Researcher: The target is ketosteroid isomerase from Bacteroidota.

Target sequence: MTAKELLLEYLQNIQNPQRVAELFAEDGAIELPYFKSVNIPPRYQGKKEIETFISDLLEQAPTFEFINIKVLIETPEQVFAEYEINTVFNGKPYKQLYMGRLVSKNGKIVLLREACDTVPIERLKN

Starting binder: MGIDFLSMTAEELRAFREQQRAAKQAVISAGLDQTEAGRHFMFFNLYVHEAIEVALIVAEERRRAREQ

This is the structural model for those sequences.
């Protein structure tokens, strides 16, 4: 699978934590570097941590779904994209724009690095 | 986002990357990175940095192909 195919599979299967974890290499990671500023761990490394992260997300946002996916730059091994959510998180409306860069190796995700606006995240905590 | 990273040369992308690194450092050094406006800047700065990383791969491949 190319980096683009891996990203689309990740985004489209977010409701299936086991499928999501399967896309990653054994030491693959999800990073959200600015989560630190809102006291959320900024890195989840390994299939188990990734599966748990997605499962915990779905407990808080059962209808979580990525929409408006725009692949902007791609090579076979890396892809950069924008994507959005418009969901309910712990009973509160939550909209977000993400960007993501995905690095693949041997048909698996080795790094998915994402950013989003941390201000709406703080609002969810209150 | 209106920036066309794929139209830039490798040299232009590297220069822009350095400008973005300097801007990020200036915001952090001023203590502005955790303000509401500063968080929006930090998101955009990371967006641009990550976009440049993929665009550089494309630009270097195009340059190498022309030199062959």
């Amino acid at each position: 699978m190319t980096a683009k195919e891996l990203l689309l599979e990740y985004l489209q299967n977010i409701q299936n934590p086991q499928r999501v974890a399967e896309l990653f290499a054994e030491d693959g990671a999800i990073e959200l570097p600015y989560f630190k500023s809102v006291n959320i761990p900024p890195r989840y490394q390994g299939k188990k941590e990734i599966e748990t992260f997605i499962s915990d997300l779905l407990e808080q946002a059962p209808t979580f779904e990525f929409i408006n996916i725009k692949v902007l730059i791609e090579t076979p091994e890396q892809v950069f994209a924008e994507y959005e959510i418009n969901t309910v998180f712990n009973g509160k409306p939550y909209k977000q724009l993400y960007m993501g860069r995905l690095v693949s190796k041997n048909g698996k995700i080795v790094l998915l690095r994402e950013a989003c606006d941390t201000v709406p995240i703080e609002r969810l905590k209150n | 986002m209106g920036i066309d990273f794929l139209s830039m040369t490798a040299e232009e992308l590297r220069a822009f990357r350095e400008q973005q690194r300097a801007a990020k450092q200036a915001v952090i050094s001023a203590g502005l990175d955790q303000t509401e406006a500063g968080r929006h800047f930090m998101f955009f700065n990371l967006y641009v940095h990550e976009a440049i990383e993929v665009a550089l791969i494309v630009a270097e491949e195009r340059r190498r192909a022309r030199e062959q």

Modeller: All the structures and binding changes here come from computational predictions, not measurements.

Researcher: What does E61R do, near the end of the binder's second helix?

Modeller: Predicted binding is much weaker. Glu61 has no consistent contact with the target, yet with arginine there the binder cannot be placed reliably. The contacts don't explain this, and the starting design remains the current lead.

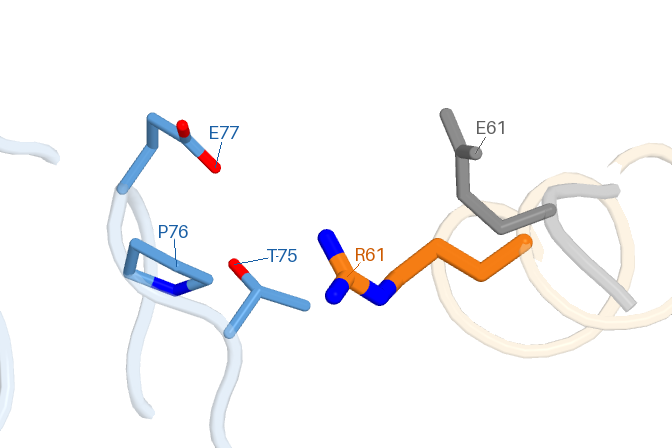
E61R near target Thr75, Pro76 and Glu77, with the old side chain gray, the new one orange and target residues blue. Each close-up shows one of several predicted models, with close polar atoms joined by dashes; the description keeps to bonds found in a majority of the models.

Researcher: And F5V, in the binder's N-terminal loop?

Modeller: Predicted affinity falls sharply. Phe5 rests against Ile73 on a target strand, while the valine variant has no dependable binding position. Valine is also hydrophobic, but may be too short to cover that isoleucine.

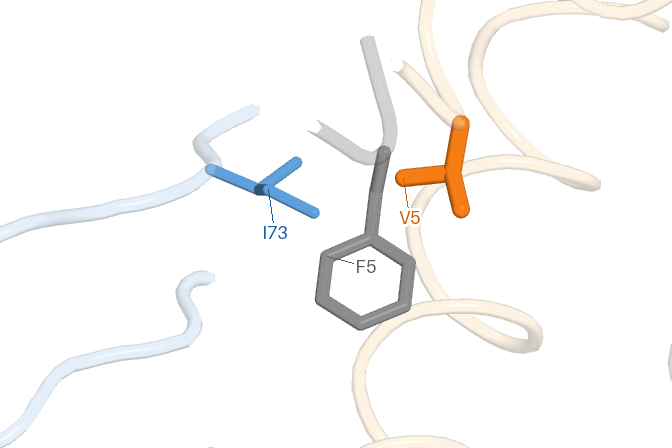
F5V beside target Ile73.

Researcher: What about V54F, in the second helix?

Modeller: It is predicted to destabilize the complex severely. Val54 nestles among target Ile73, Gln78, Phe80 and Arg101. With phenylalanine, no convincing arrangement emerges, probably because the ring is too bulky for a spot where the helix lies close to the target's strands.

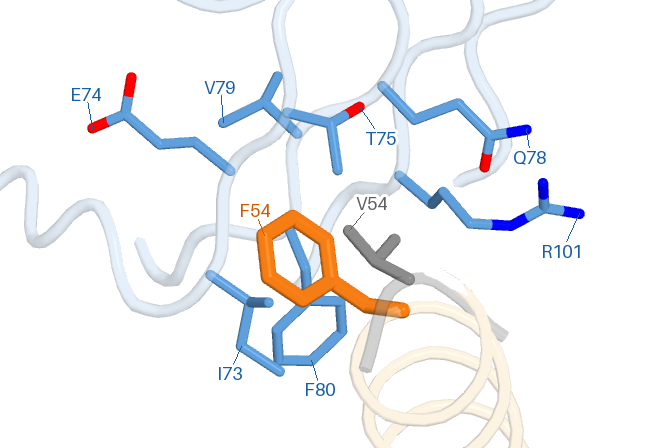
V54F laid onto the earlier design's pose, with target Ile73, Gln78, Phe80 and Arg101.

Researcher: How does L46M fare, earlier in that helix?

Modeller: Predicted affinity increases, and this variant becomes the current lead. Leu46 contacts target Pro33, Tyr34, Met99 and Ala115. Methionine trades Met99 for Arg113 and Glu114 and keeps the rest, while binder Phe43 picks up Met99. A flexible, unbranched side chain plausibly threads further along this surface and leaves room for its neighbor.

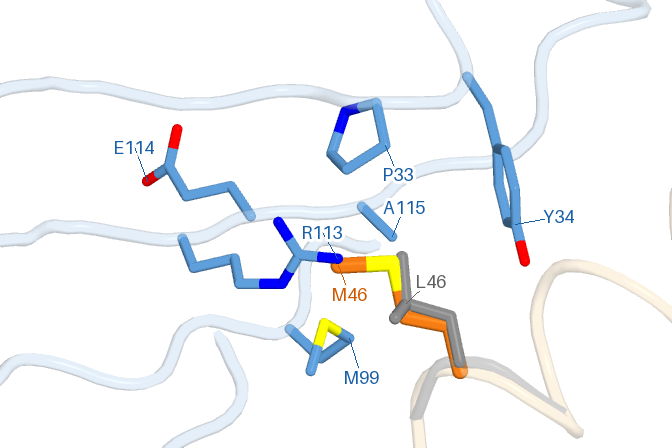
L46M among target Pro33, Tyr34, Met99, Arg113, Glu114 and Ala115.

Researcher: What happens with E61R now that Met46 is in place?

Modeller: It is predicted to impair binding greatly. Where Glu61 has no regular partner, Arg61 forms a salt bridge with target Glu77. That looks attractive, but exposed salt bridges often contribute little because water competes for both charges. The loss itself remains unexplained.

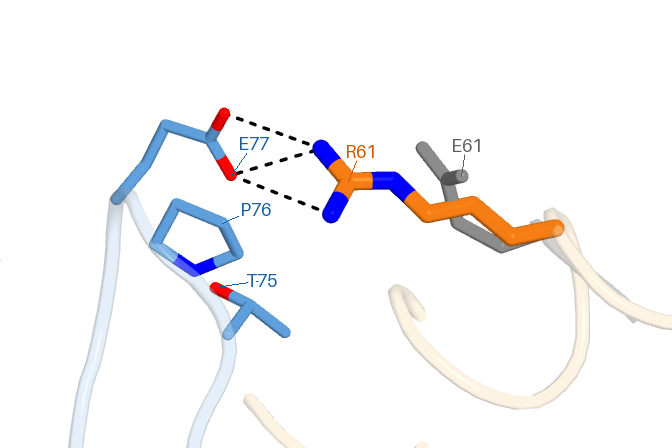
E61R in the Met46 design, near target Thr75, Pro76 and Glu77.

Researcher: What does F5P do in the loop?

Modeller: Predicted binding is far weaker than for the current lead. Proline does not maintain Phe5's contact with target Ile73, and binder Phe43 also loses target Leu97. Together with the valine result, this suggests that the loop needs a large hydrophobic side chain to reach the target.

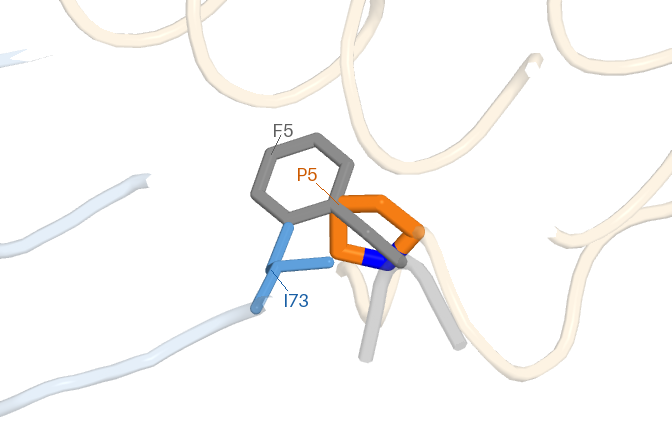
F5P next to target Ile73.

Researcher: And E36N, at the start of the second helix?

Modeller: Predicted affinity decreases. Both glutamate and asparagine lie against target Val119, so the contacts show no clear cause. Losing the negative charge could matter, since glutamate tends to stabilize the first turn of a helix.

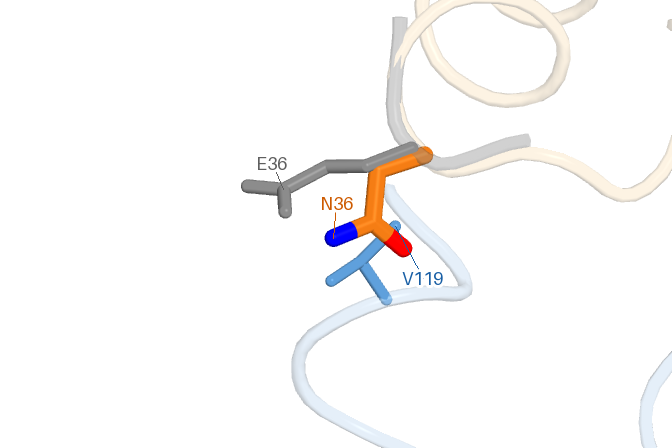
E36N alongside target Val119.

Researcher: How about M42W, further along?

Modeller: That is predicted to destabilize the complex. Tryptophan leans on target Tyr34 just as Met42 does, and gains no other partner. The rigid ring may fit against the tyrosine less comfortably than a flexible methionine.

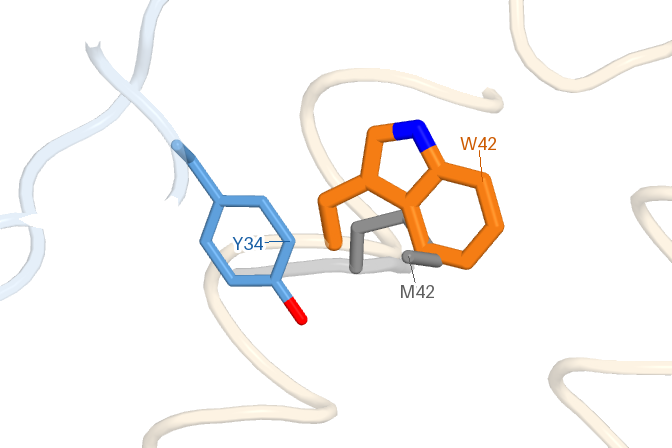
M42W against target Tyr34.

Researcher: What about reversing a charge on that helix with R39E?

Modeller: Predicted affinity drops steeply. Arg39 lies against Val119 and forms a salt bridge with Glu122, both on a target helix. The glutamate variant cannot be positioned with confidence. It probably replaces an attraction to Glu122 with repulsion.

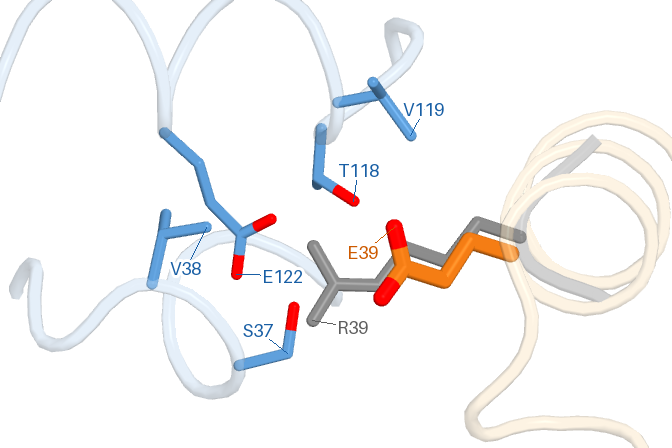
R39E laid onto the earlier design's pose, with target Ser37, Thr118, Val119 and Glu122.

Researcher: Back at position 42, what does M42Y give?

Modeller: Much weaker predicted binding, although the new ring still touches target Tyr34. Both aromatic substitutions fare worse than methionine, which suggests that flexibility matters here. The contacts don't reveal why tyrosine costs more than tryptophan.

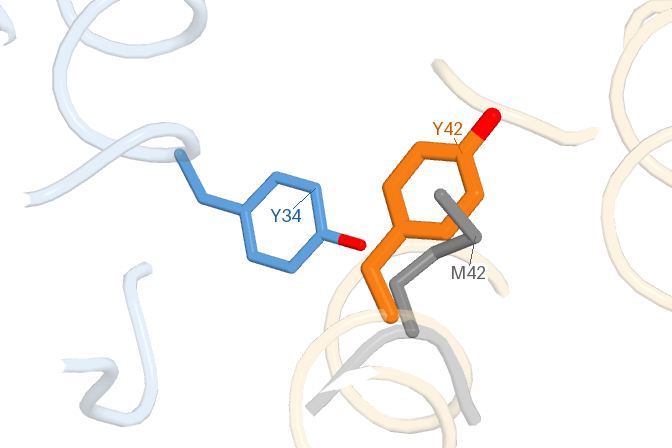
M42Y against target Tyr34.

Researcher: And I57V, toward the far end of the helix?

Modeller: It is predicted to impair binding severely. Ile57 spans target Thr75 and Gln78, whereas valine reaches only Thr75. Removing a single carbon seems enough to loosen this edge of the interface, though the loss is large for so small a change.

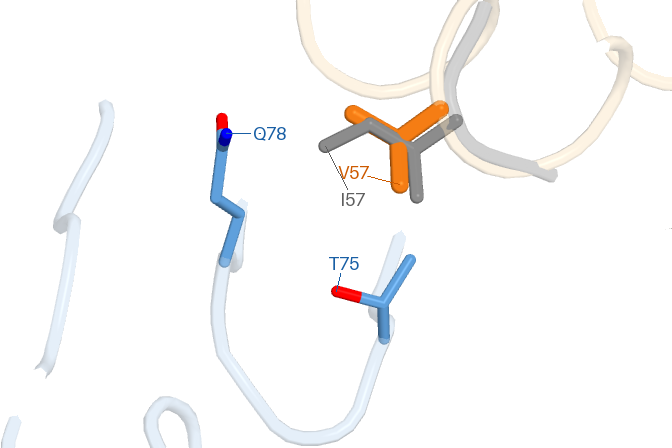
I57V with target Thr75 and Gln78.

Researcher: What comes of A51I, midway along the helix?

Modeller: Predicted affinity is essentially unchanged, so the current lead stays. Ala51 touches target Phe80, and isoleucine adds Leu72 and Ile73. Binder Leu6 also gains Ile73, but binder Phe5 loses it and binder Val54 loses Phe80. The extra bulk appears to redistribute the packing, with gains and losses cancelling.

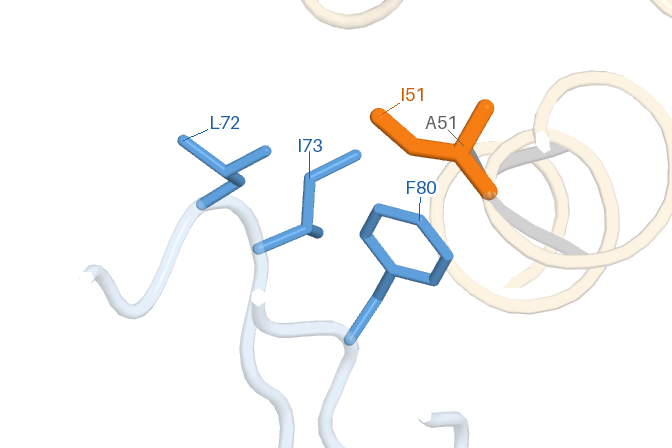
A51I among target Leu72, Ile73 and Phe80.

Researcher: What is the effect of V58D, later in the helix?

Modeller: Predicted binding is far weaker. Val58 only grazes target Ile73, Glu74 and Thr75, but with aspartate the binder has no reliable placement. A negative charge may be unwelcome beside Ile73 and the acidic Glu74, and aspartate is also a poor helix former.

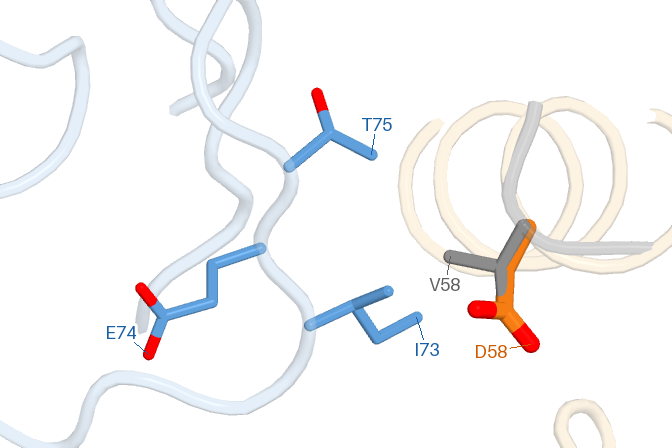
V58D laid onto the earlier design's pose, with target Ile73, Glu74 and Thr75.

Researcher: And A55S, a turn earlier?

Modeller: Predicted affinity falls a long way. Ala55 just brushes target Ile73, and the serine variant yields no trustworthy complex. A hydroxyl might be poorly suited to this hydrophobic neighborhood or weaken the helix, but such a faint contact hardly accounts for the size of the effect.

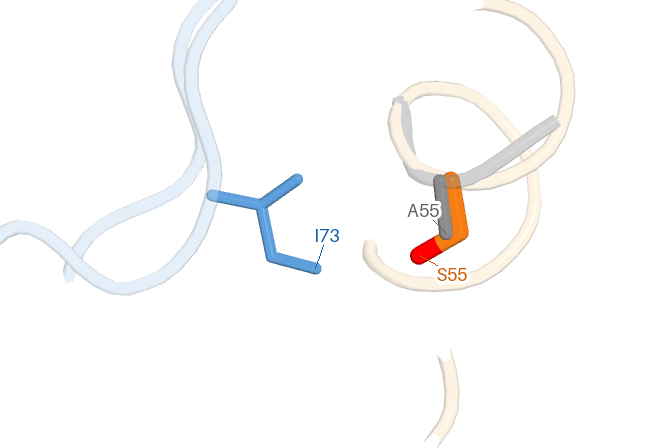
A55S near target Ile73.

Researcher: Returning to position 46, how does M46I do?

Modeller: It is predicted to destabilize the complex greatly. Met46 fits against target Pro33, Tyr34, Arg113, Glu114 and Ala115, while isoleucine leaves the binding arrangement uncertain. Leucine is tolerated in the starting design, so hydrophobicity alone seems insufficient. Isoleucine branches right beside the backbone, which may be the wrong shape here.

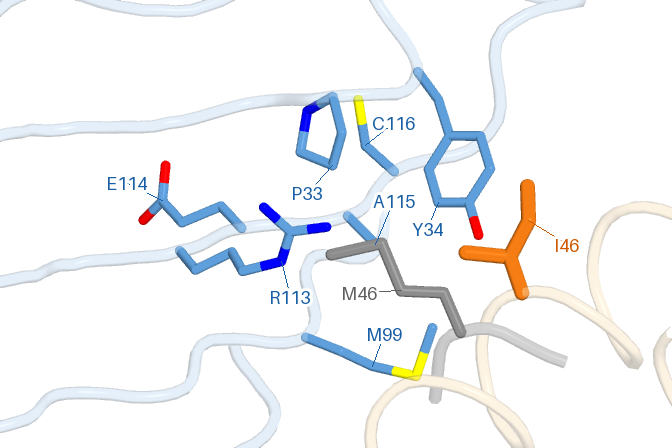
M46I among target Pro33, Tyr34, Met99, Arg113 and Ala115.

Researcher: And M46E?

Modeller: Predicted affinity decreases sharply, again without a credible placement. Glutamate is unbranched near the backbone, like methionine, but would put a charge against target Pro33, Tyr34 and Ala115. Nearby Arg113 of the target apparently cannot offset the cost of burying it.

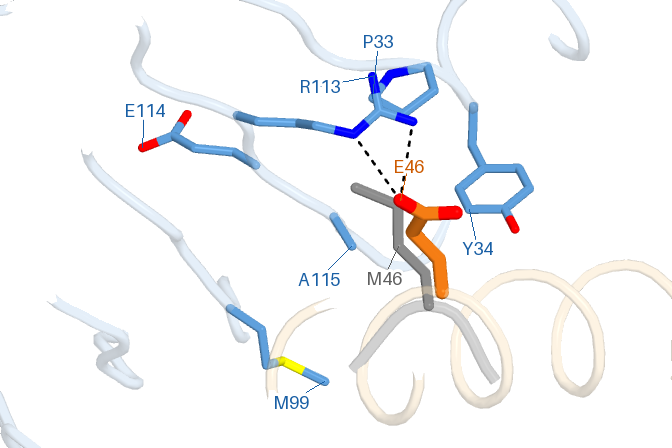
M46E among target Pro33, Tyr34, Met99, Arg113 and Ala115.

Researcher: What does I57P do to the helix?

Modeller: It is predicted to impair binding heavily. Proline gives up target Thr75 and only skims Gln78. Elsewhere, binder Leu6 gains target Ile73, binder Tyr47 gains Leu72, and binder Glu53 forms a backbone hydrogen bond with Gln78. However, binder Arg39, Phe43 and Glu50 lose target Val119, Leu97 and Met99, respectively. Proline probably distorts the helix and, like valine, lacks isoleucine's reach.

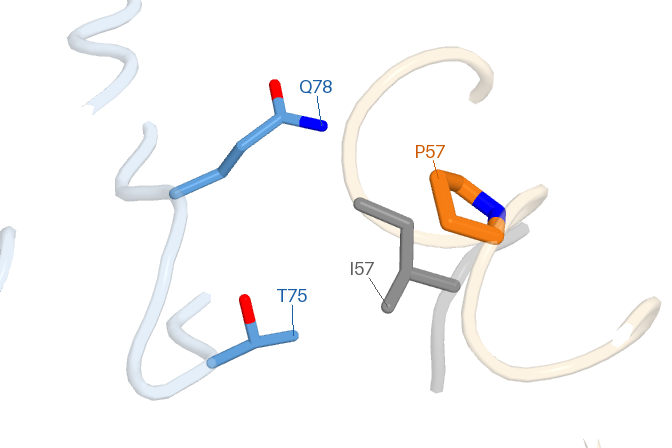
I57P with target Thr75 and Gln78.

Researcher: What about A51G?

Modeller: Predicted binding is much stronger, making this variant the current lead. Ala51 rests on target Phe80, whereas glycine only lightly touches Phe80 and Ile73. Binder Met1 gains a backbone hydrogen bond with target Glu82. Binder Arg39 gives up its salt bridge with target Glu122, but hydrogen-bonds to Ser37 and settles against Thr118.

Removing the methyl group may let the helix seat differently, improving distant contacts. Since isoleucine here is predicted to be neutral, there is no simple rule that smaller is better.

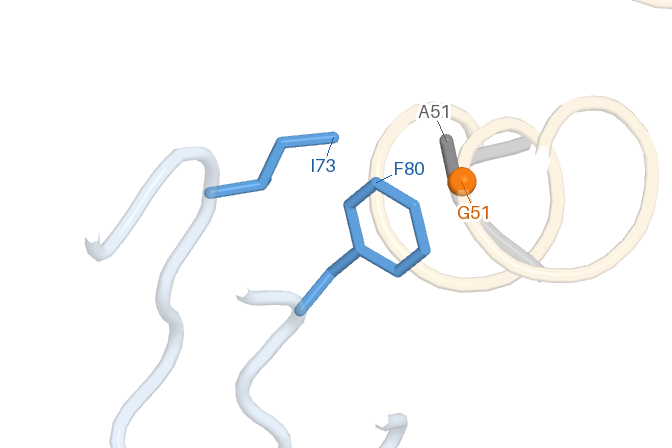
A51G beside target Ile73 and Phe80.

Researcher: Which design comes out best overall?

Modeller: The one carrying L46M/A51G. Its predicted binding is much stronger than the starting design's, and its interface is modelled with confidence.

Final binder: MGIDFLSMTAEELRAFREQQRAAKQAVISAGLDQTEAGRHFMFFNMYVHEGIEVALIVAEERRRAREQ

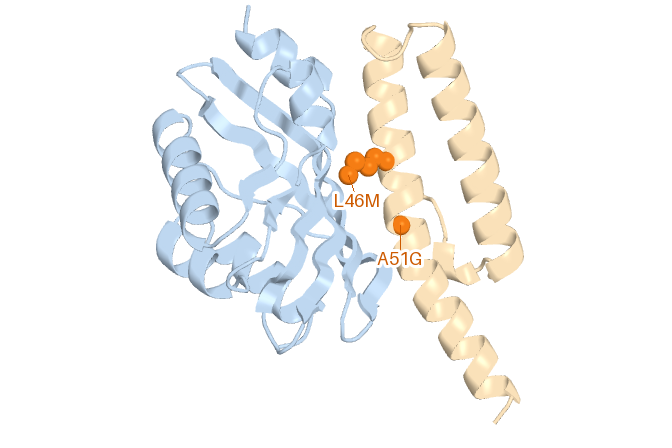
The whole final complex, with the target pale blue, the binder pale orange and the side chains changed by L46M/A51G as orange spheres.

Researcher: So what does this target want from a binder?

Modeller: The predictions favor a helix laid across the target's strands, with a closely fitted hydrophobic center. On the binder, that means flexible methionine at 42 against target Tyr34, and at 46 against Pro33, Tyr34, Met99, Arg113 and Ala115. Position 54 suits compact valine, 57 needs isoleucine's reach to Thr75 and Gln78, and 51 does best with glycine. In the loop, a large ring at 5 covers target Ile73.

Binder Phe43, Tyr47 and Glu50 also carry the modelled interface, though no variant tests them. Phe43 covers target Leu97, Met99 and Ala115. Tyr47 lies on Phe80 and hydrogen-bonds to Glu82, and Glu50 forms salt bridges with Arg101 and Arg113.

At the helix's start, the predictions favor glutamate at 36, which pairs with target Arg123 in the final design, and arginine at 39, which hydrogen-bonds to Ser37 and Thr118. They disfavor aromatic rings at 42 and 54, isoleucine at 46, shorter side chains or proline at 5 and 57, and acids at 39, 46 and 58. Even at the margins, they favor keeping Ala55 over serine and Glu61 over arginine, so an added contact is no guarantee of stronger predicted binding.